Recognition of darcynin by a helical minibinder

Darcynin is a bacterial protein, and its sequence is: MTATTELNHVYFMLLKTTASWLQIPTLQRFEFIDEIIKPILDRHPAVKMRFFDSEAFLGRFTDVMRWETADIKEYQALVEQLRETLFWGTYFEIVEIVPASENAYAIFNEVSSISELVK

The binder is a 70-residue helical protein that starts as: NSTEDVRAAAAAMLELYEYYRNGELPKDEEEARKEAREIFRALYSDDDSLFDMFFSLMRRDDPERRELLQ

Predicted complex (target, then binder):
């Protein structure tokens, strides 16, 4: 594991709510996030998550989750856990994952635009 | 509080939000959201990102919310 000050990896996960999610009652939605998703997040505290509701603005996806970590392997492990749940493909369509880096790479002298937001 | 009690209280928090909306459809959804957030913090978690996820996904496809977003 390589730890550097200021080095930060960001992943924008574009989600679309499915009919399967919309068919379950509100309490069951709460229980799924609490019993399935939250434990995965808690197992990977080095990965920060932000959630953005985009439904009012876009038709192609309904939400954006921003994942942020200094340790790419933690993100990869978190995603592998998500892929084994009903989150992945049953309750939500994973429309796209857009990798990005904060300006830390530019300061690090190895600037690469290998990650861009999907347009 | 036991785990079951916390989950029941969080579900009741969301039902309280539905009560505000149904009884007094607020012009200011932001105020209703702030009240729901404080209940969520008191009964479940102070993680605002978790709150944003729960709040949005539990309410998904609410026809009254769609009218308010016009």
């Amino acid at each position: 594991m390589t730890a550097t000050t200021e080095l930060n990896h960001v992943y924008f996960m574009l989600l679309k709510t499915t009919a399967s999610w919309l068919q379950i009652p509100t309490l069951q939605r709460f229980e799924f996030i609490d019993e399935i998703i939250k434990p995965i997040l808690d197992r990977h505290p080095a990965v920060k998550m932000r959630f953005f509701d985009s439904e009012a603005f876009l038709g192609r996806f309904t939400d954006v989750m921003r994942w942020e970590t200094a340790d790419i392997k933690e993100y990869q492990a978190l995603v592998e856990q998500l892929r084994e749940t009903l989150f992945w493909g049953t309750y939500f369509e994973i429309v796209e994952i857009v990798p990005a880096s904060e300006n830390a790479y530019a300061i690090f002298n190895e600037v690469s635009s290998i990650s861009e937001l999907v347009k | 509080n036991s785990t079951e009690d916390v989950r029941a209280a969080a579900a009741a928090m969301l039902e309280l939000y539905e009560y505000y909306r149904n009884g007094e459809l607020p012009k200011d959804e932001e105020e209703a959201r702030k009240e729901a957030r404080e209940i969520f913090r008191a009964l479940y978690s102070d993680d605002d990102s978790l709150f944003d996820m729960f709040f949005s996904l539990m309410r998904r496809d609410d026809p009254e919310r769609r009218e308010l977003l016009q």

The site on darcynin spans helices and strands. It has a nonpolar middle, including Phe30, Ile33 and Phe51, bordered by Arg29, Lys38 and the acids Asp34, Asp53, Glu55 and Asp63. The starting binder meets it mainly with its third helix.

All structures and outcomes here come from computation, and none from measurement. Each step edits the parent, meaning the best binder so far, and is compared with it.

1. Changing arginine 7 to lysine, methionine 53 to leucine, serine 56 to asparagine and methionine 58 to arginine is expected to weaken binding. The binder settles differently: Met58 lay against the target's Thr26 and Phe30, whereas Arg58 reaches its Thr17, Leu22 and Thr62. Asn56 hydrogen-bonds to target Asp63, Leu53 stays on target Ile33 and Phe51, and position 7 remains free. Binder Arg60 loses its salt bridge to target Asp53. No single edit can be blamed, and none is kept.

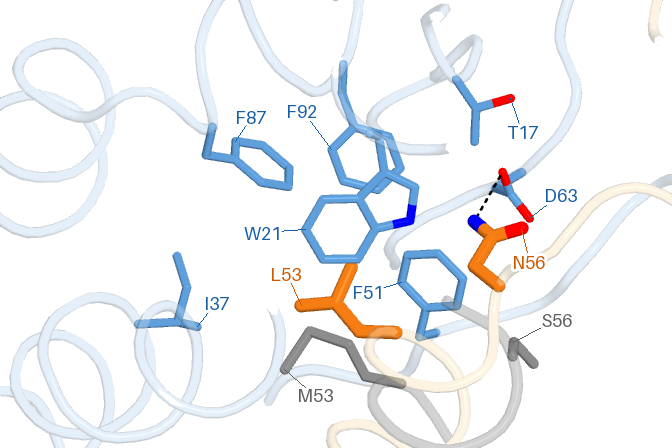
Methionine 53 to leucine and serine 56 to asparagine near target Trp21, Phe51 and Asp63, with old side chains gray, new ones orange and target residues blue. Throughout, dashed lines are the polar contacts of just the one model drawn; a bond that most other predictions lack is treated as absent in the text.

2. Once phenylalanine 54 is changed to tyrosine, arginine 59 to valine, arginine 60 to leucine and leucine 69 to arginine, predicted affinity is lower. Arg60 formed salt bridges with the target's Asp53, Glu55 and Asp63, but Leu60 only brushes this acidic patch. Tyr54 still rests on target Phe30 and Ile33, and positions 59 and 69 make little or no contact either way. The lost charge pairing is a likely cause, though not isolated. The parent stays.

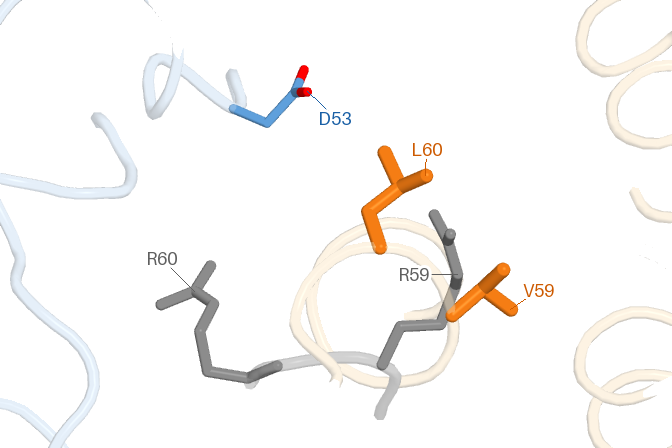
Arginine 60 to leucine and arginine 59 to valine near target Asp53, with the old binder laid onto the new pose.

3. When introduced into this binder, methionine 58 to tryptophan is predicted to impair binding severely. Met58 fits against the target's Thr26 and Phe30, while the variant cannot be placed reliably. A rigid indole may be too bulky for a spot that suits a flexible chain. The edit is dropped.

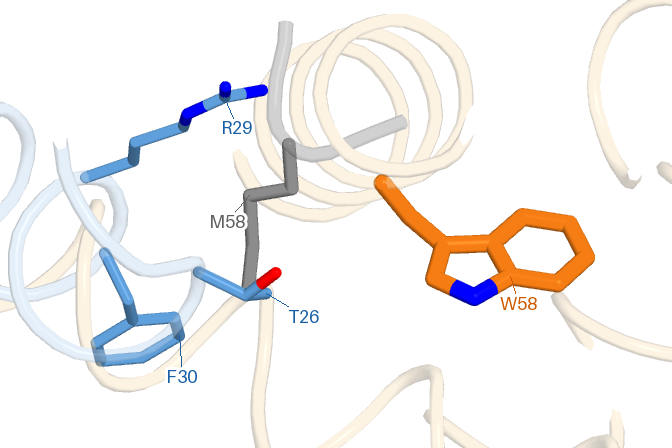
Methionine 58 to tryptophan, overlaid on the parent's pose beside target Thr26, Arg29 and Phe30.

4. After the edit of aspartate 52 to valine, computed affinity is much lower. Both side chains merely graze the target's Phe51, so their own contacts do not explain the result. Nearby, binder Ser49 moves its hydrogen bond from the backbone of target Met49 to that of Phe51, and binder Met53 leaves target Ile33. The parent stays.

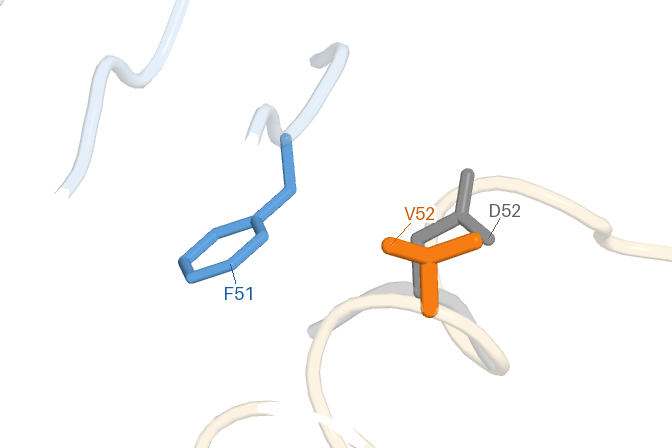
Aspartate 52 to valine beside target Phe51.

5. Introduced together, arginine 7 to tyrosine, tyrosine 44 to arginine, aspartate 52 to tyrosine and arginine 59 to glutamate are a large setback for predicted binding. No dependable complex emerges. Of the replaced residues, only Tyr44 was well engaged, lying against the target's Phe30 and Lys38 and hydrogen-bonding to its Asp34. Its loss may matter, but step 4 shows that position 52 is sensitive too. The set is discarded.

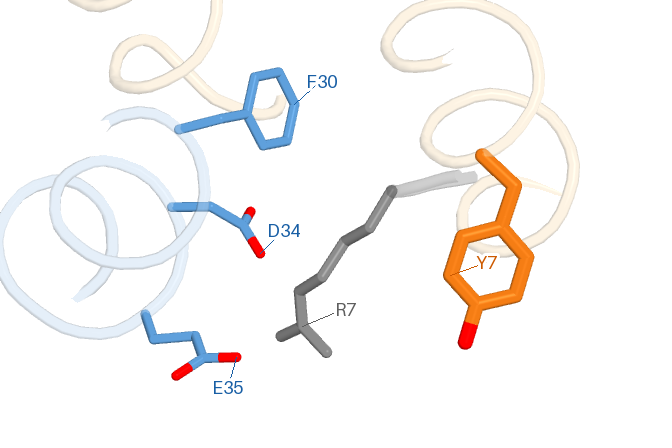
Arginine 7 to tyrosine, overlaid on the parent's pose near target Phe30, Asp34 and Glu35.

6. Serine 49 to alanine is expected to leave binding about as it is. Without the hydroxyl, the hydrogen bond to the backbone of target Met49 disappears, but Ala49 touches both that residue and its neighbour Arg50. Binder Asp62 also meets target Leu22. The bond seems dispensable, or is offset by these contacts. The parent keeps serine.

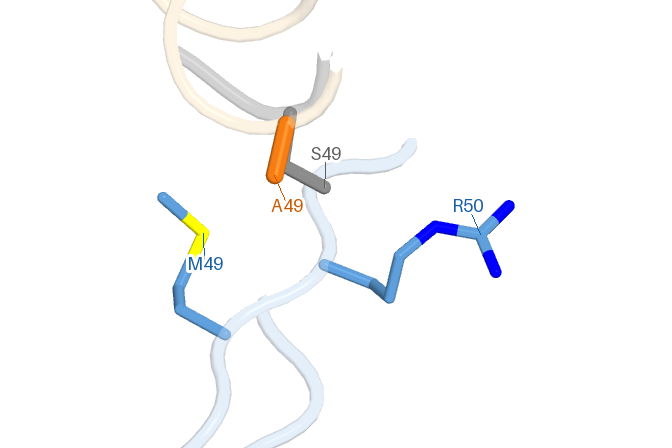
Serine 49 to alanine beside target Met49 and Arg50.

7. Once phenylalanine 54 is changed to tryptophan, serine 56 to tyrosine, leucine 57 to glycine and leucine 69 to arginine, predicted affinity is far lower. The variant has no reliable placement. In the parent, Phe54, Ser56 and Leu57 together cover the target's Trp21, Phe30, Ile33 and Phe51. Larger rings could crowd this surface and glycine could loosen the helix, but the effects cannot be separated. None is kept.

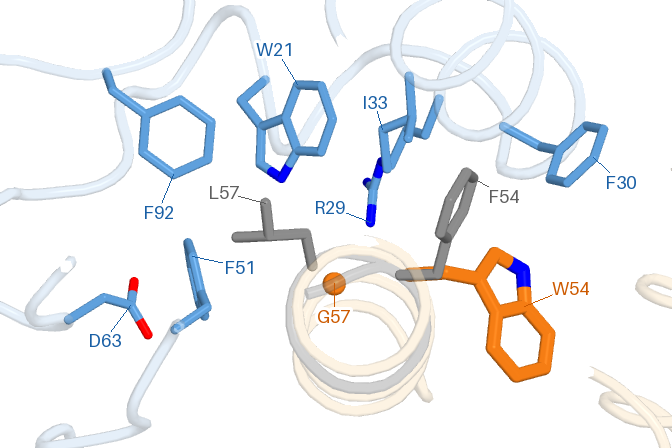
Leucine 57 to glycine and phenylalanine 54 to tryptophan near target Trp21, Phe30, Ile33 and Phe51.

8. When introduced into this binder, methionine 58 to isoleucine has essentially no effect on modelled binding. Ile58 keeps the contact with target Phe30 and the backbone hydrogen bond to target Arg29, and leans on that arginine in place of Thr26. Binder Leu57 loses its own bond to the arginine. Compared with tryptophan, a medium aliphatic side chain appears to fit well. Methionine remains.

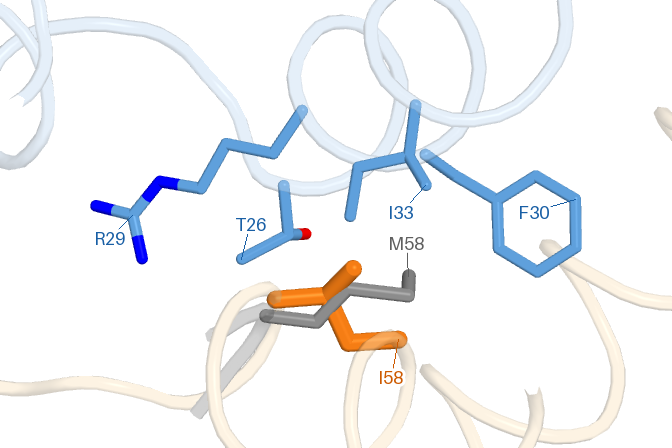
Methionine 58 to isoleucine among target Thr26, Arg29, Phe30 and Ile33.

9. After the edits aspartate 52 to glutamate, methionine 53 to leucine, leucine 57 to serine and leucine 68 to tyrosine, predicted affinity is higher. Glu52 now rests on target Phe51, and Leu53 on target Ile33, Phe51 and Met65. Ser57 gives up leucine's nonpolar contacts and lies against target Arg29, while Tyr68 makes no lasting contact. The binder repositions, losing some packing, but its Ser2 hydrogen-bonds to target Asp34, and its Ser56 and Arg59 engage target Asp53. A smaller residue at 57 may allow this seating, though the credit belongs to the set. This design becomes the parent.

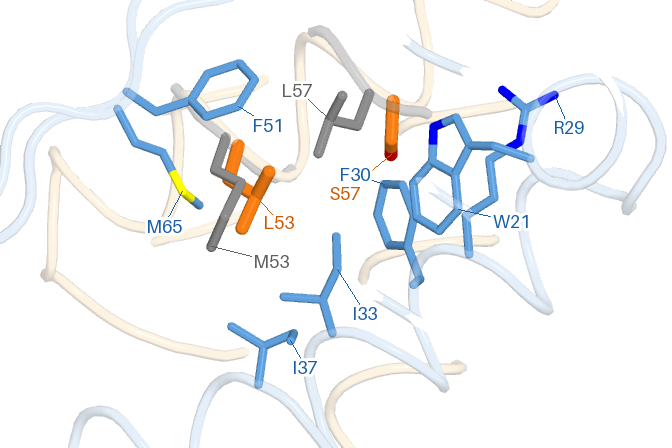
Leucine 57 to serine and methionine 53 to leucine near target Arg29, Ile33, Phe51 and Met65.

10. Introduced together, arginine 7 to asparagine, phenylalanine 54 to alanine, methionine 58 to glutamine and aspartate 61 to lysine are a major setback for computed binding. In the new parent, Arg7 pairs with target Glu31, Asp61 pairs with target Arg29, and Phe54 and Met58 cover target Phe30. The edits strip away both matching charges and nonpolar surface, which plausibly explains why no trustworthy complex is found. They are dropped.

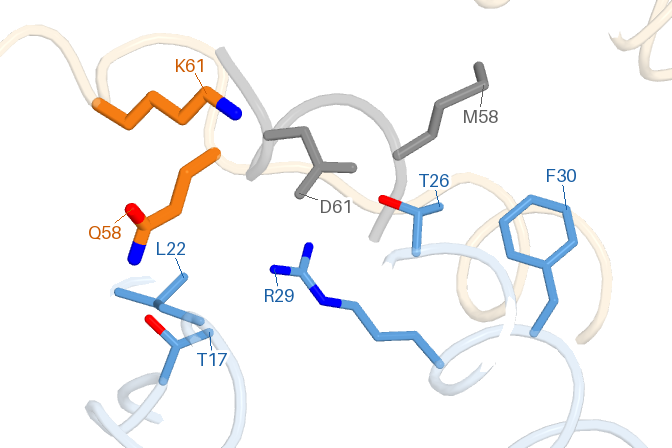
Methionine 58 to glutamine and aspartate 61 to lysine, overlaid on the parent's pose near target Thr26, Arg29 and Phe30.

11. Serine 2 to histidine is expected to weaken binding. Ser2 hydrogen-bonds to the target's Asp34, whereas His2 only skims that residue and target Lys38. A small hydroxyl seems better placed than a ring to meet this carboxylate. A new contact between binder Ser49 and target Arg50 does not compensate, and serine stays.

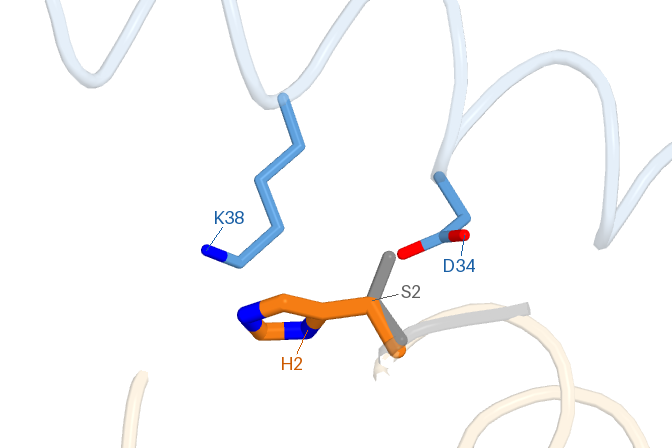
Serine 2 to histidine near target Asp34 and Lys38.

12. Once leucine 53 is changed to arginine, predicted affinity is much lower. Leu53 sits among the target's Ile33, Phe51 and Met65, while the variant finds no convincing position. Burying a charge among these nonpolar groups would probably cost hydration and return little. Leucine stays.

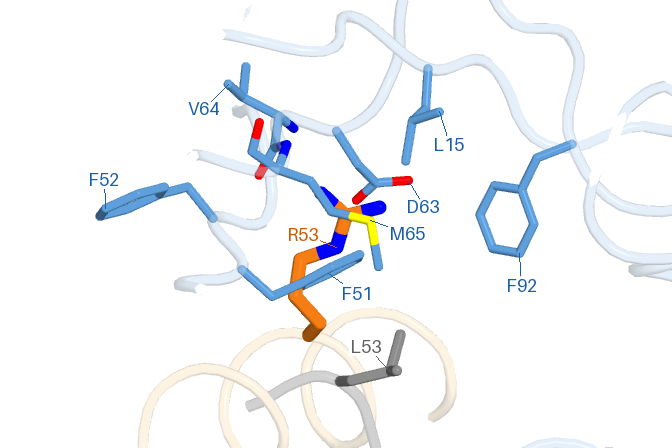
Leucine 53 to arginine, overlaid on the parent's pose near target Phe51, Met65 and Phe92.

13. When introduced into this binder, arginine 60 to aspartate greatly impairs modelled binding. Arg60 lies along the target's Leu22 and pairs with its Asp53 and Asp63. The variant's placement is uncertain, but a carboxylate here would presumably be repelled by those acids, consistent with the loss of positive charge in step 2. The edit is dropped.

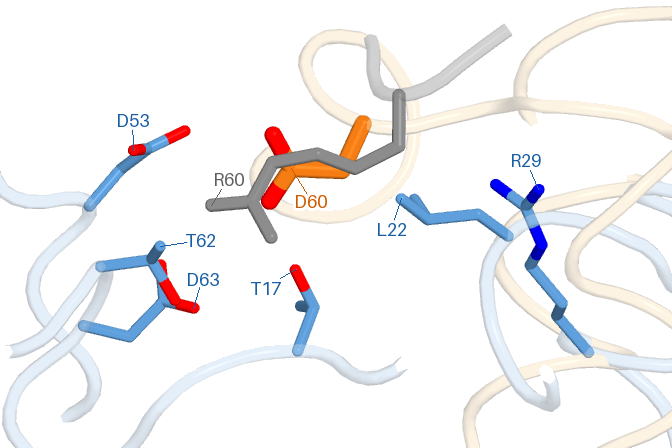
Arginine 60 to aspartate, overlaid on the parent's pose near target Leu22, Asp53 and Asp63.

14. After the edit of valine 6 to lysine, computed affinity is far lower. Val6 touches the target's Phe30 and Asp34. Lys6 gains a salt bridge to that aspartate but leaves the ring, and binder Ser2 loses its hydrogen bond to the same aspartate. The new ion pair appears to be worth less than what it displaces. Valine stays.

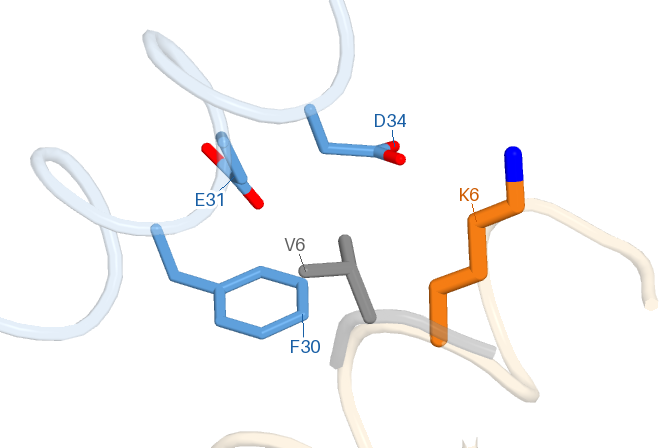
Valine 6 to lysine beside target Phe30, Glu31 and Asp34.

15. Introduced together, leucine 53 to phenylalanine, phenylalanine 54 to isoleucine, aspartate 61 to tyrosine and tyrosine 68 to phenylalanine are a large setback for predicted binding. Phe53 reaches further, to the target's Ile37, Phe87 and Phe92, while Ile54 keeps the old partners and Phe68 stays clear. But Tyr61 forfeits the bonds to target Thr26 and Arg29, and the binder moves, parting its Ser2 from target Asp34 and its Met13 from target Phe30. Wider packing at one spot does not ensure a better interface. None is kept.

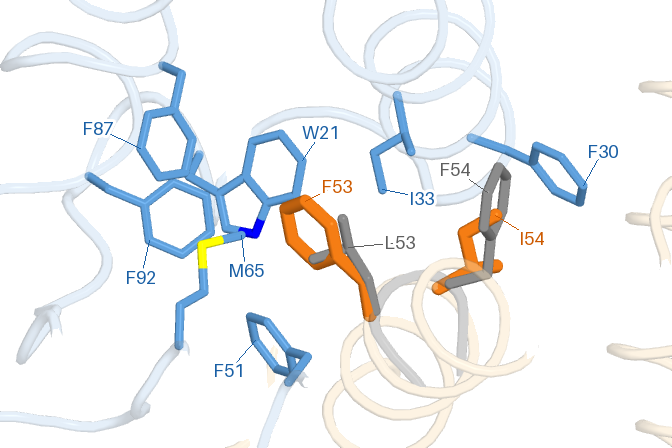
Leucine 53 to phenylalanine and phenylalanine 54 to isoleucine among target Phe30, Ile33, Phe51, Phe87 and Phe92.

16. Phenylalanine 54 to glutamate is expected to weaken binding sharply. The ring of Phe54 covers the target's Phe30 and Ile33, and the variant yields no reliable arrangement. Glutamate probably suits this nonpolar surface poorly, and may also be repelled by target Asp34 nearby. The parent stays.

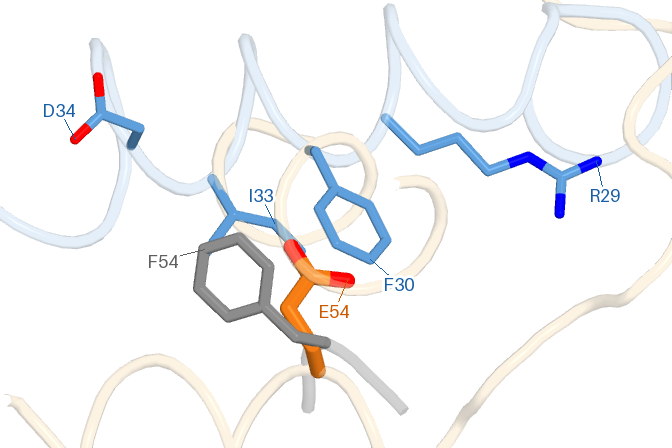
Phenylalanine 54 to glutamate, overlaid on the parent's pose near target Phe30, Ile33 and Asp34.

17. Once arginine 60 is changed to lysine, predicted affinity is higher. Lys60 retains the salt bridges to the target's Asp53 and Asp63 and the contact with its Leu22, and also touches its Thr17. Binder Tyr68 now meets target Leu58, while binder Met58 leaves target Thr26. The slimmer cation may fit better while supplying the same charge. The edit is carried forward.

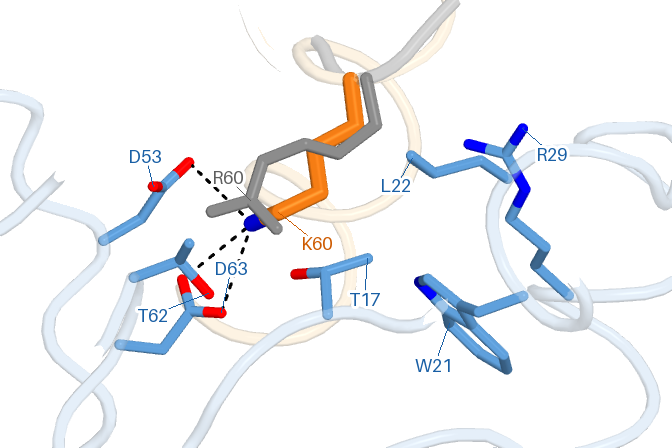
Arginine 60 to lysine among target Thr17, Leu22, Asp53 and Asp63.

The best design combines the edits of steps 9 and 17, giving Glu52, Leu53, Ser57, Lys60 and Tyr68. Its interface is modelled with confidence, and it is predicted to bind far better than the start. Its sequence is: NSTEDVRAAAAAMLELYEYYRNGELPKDEEEARKEAREIFRALYSDDDSLFELFFSSMRKDDPERREYLQ

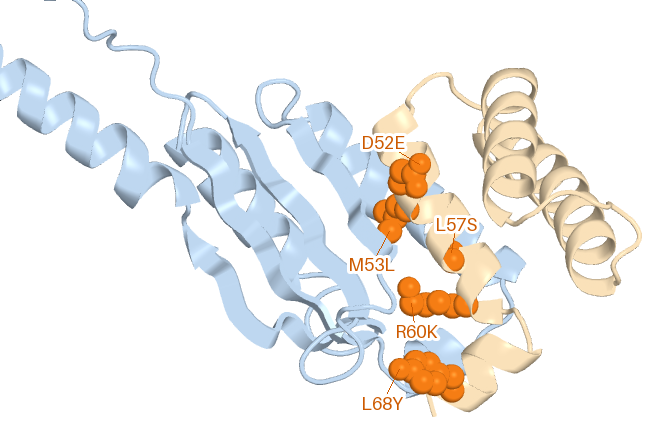
The final complex, with the target pale blue, the binder pale orange and side chains that differ from the start as orange spheres.

Against darcynin, the predictions favor a nonpolar face on the binder's third helix: leucine at 53 for target Ile33 and Phe51, phenylalanine at 54 for target Phe30 and Ile33, and methionine at 58 for target Phe30, with isoleucine tolerated there in the starting design. Serine at 57, glutamate at 52 and tyrosine at 68 are supported only as a group with Leu53.

Around that face, they favor matched polar groups. Position 60 needs a cation, preferably lysine, for target Asp53 and Asp63, and on the first helix a small hydroxyl at 2 and valine at 6 suit target Asp34 and Phe30. Binder Asp61 and Arg7 pair with target Arg29 and Glu31, though neither is tested alone. The predictions disfavor charged replacements at 6, 53 and 54, an acid at 60, tryptophan at 58, histidine at 2 and, for unclear reasons, valine at 52.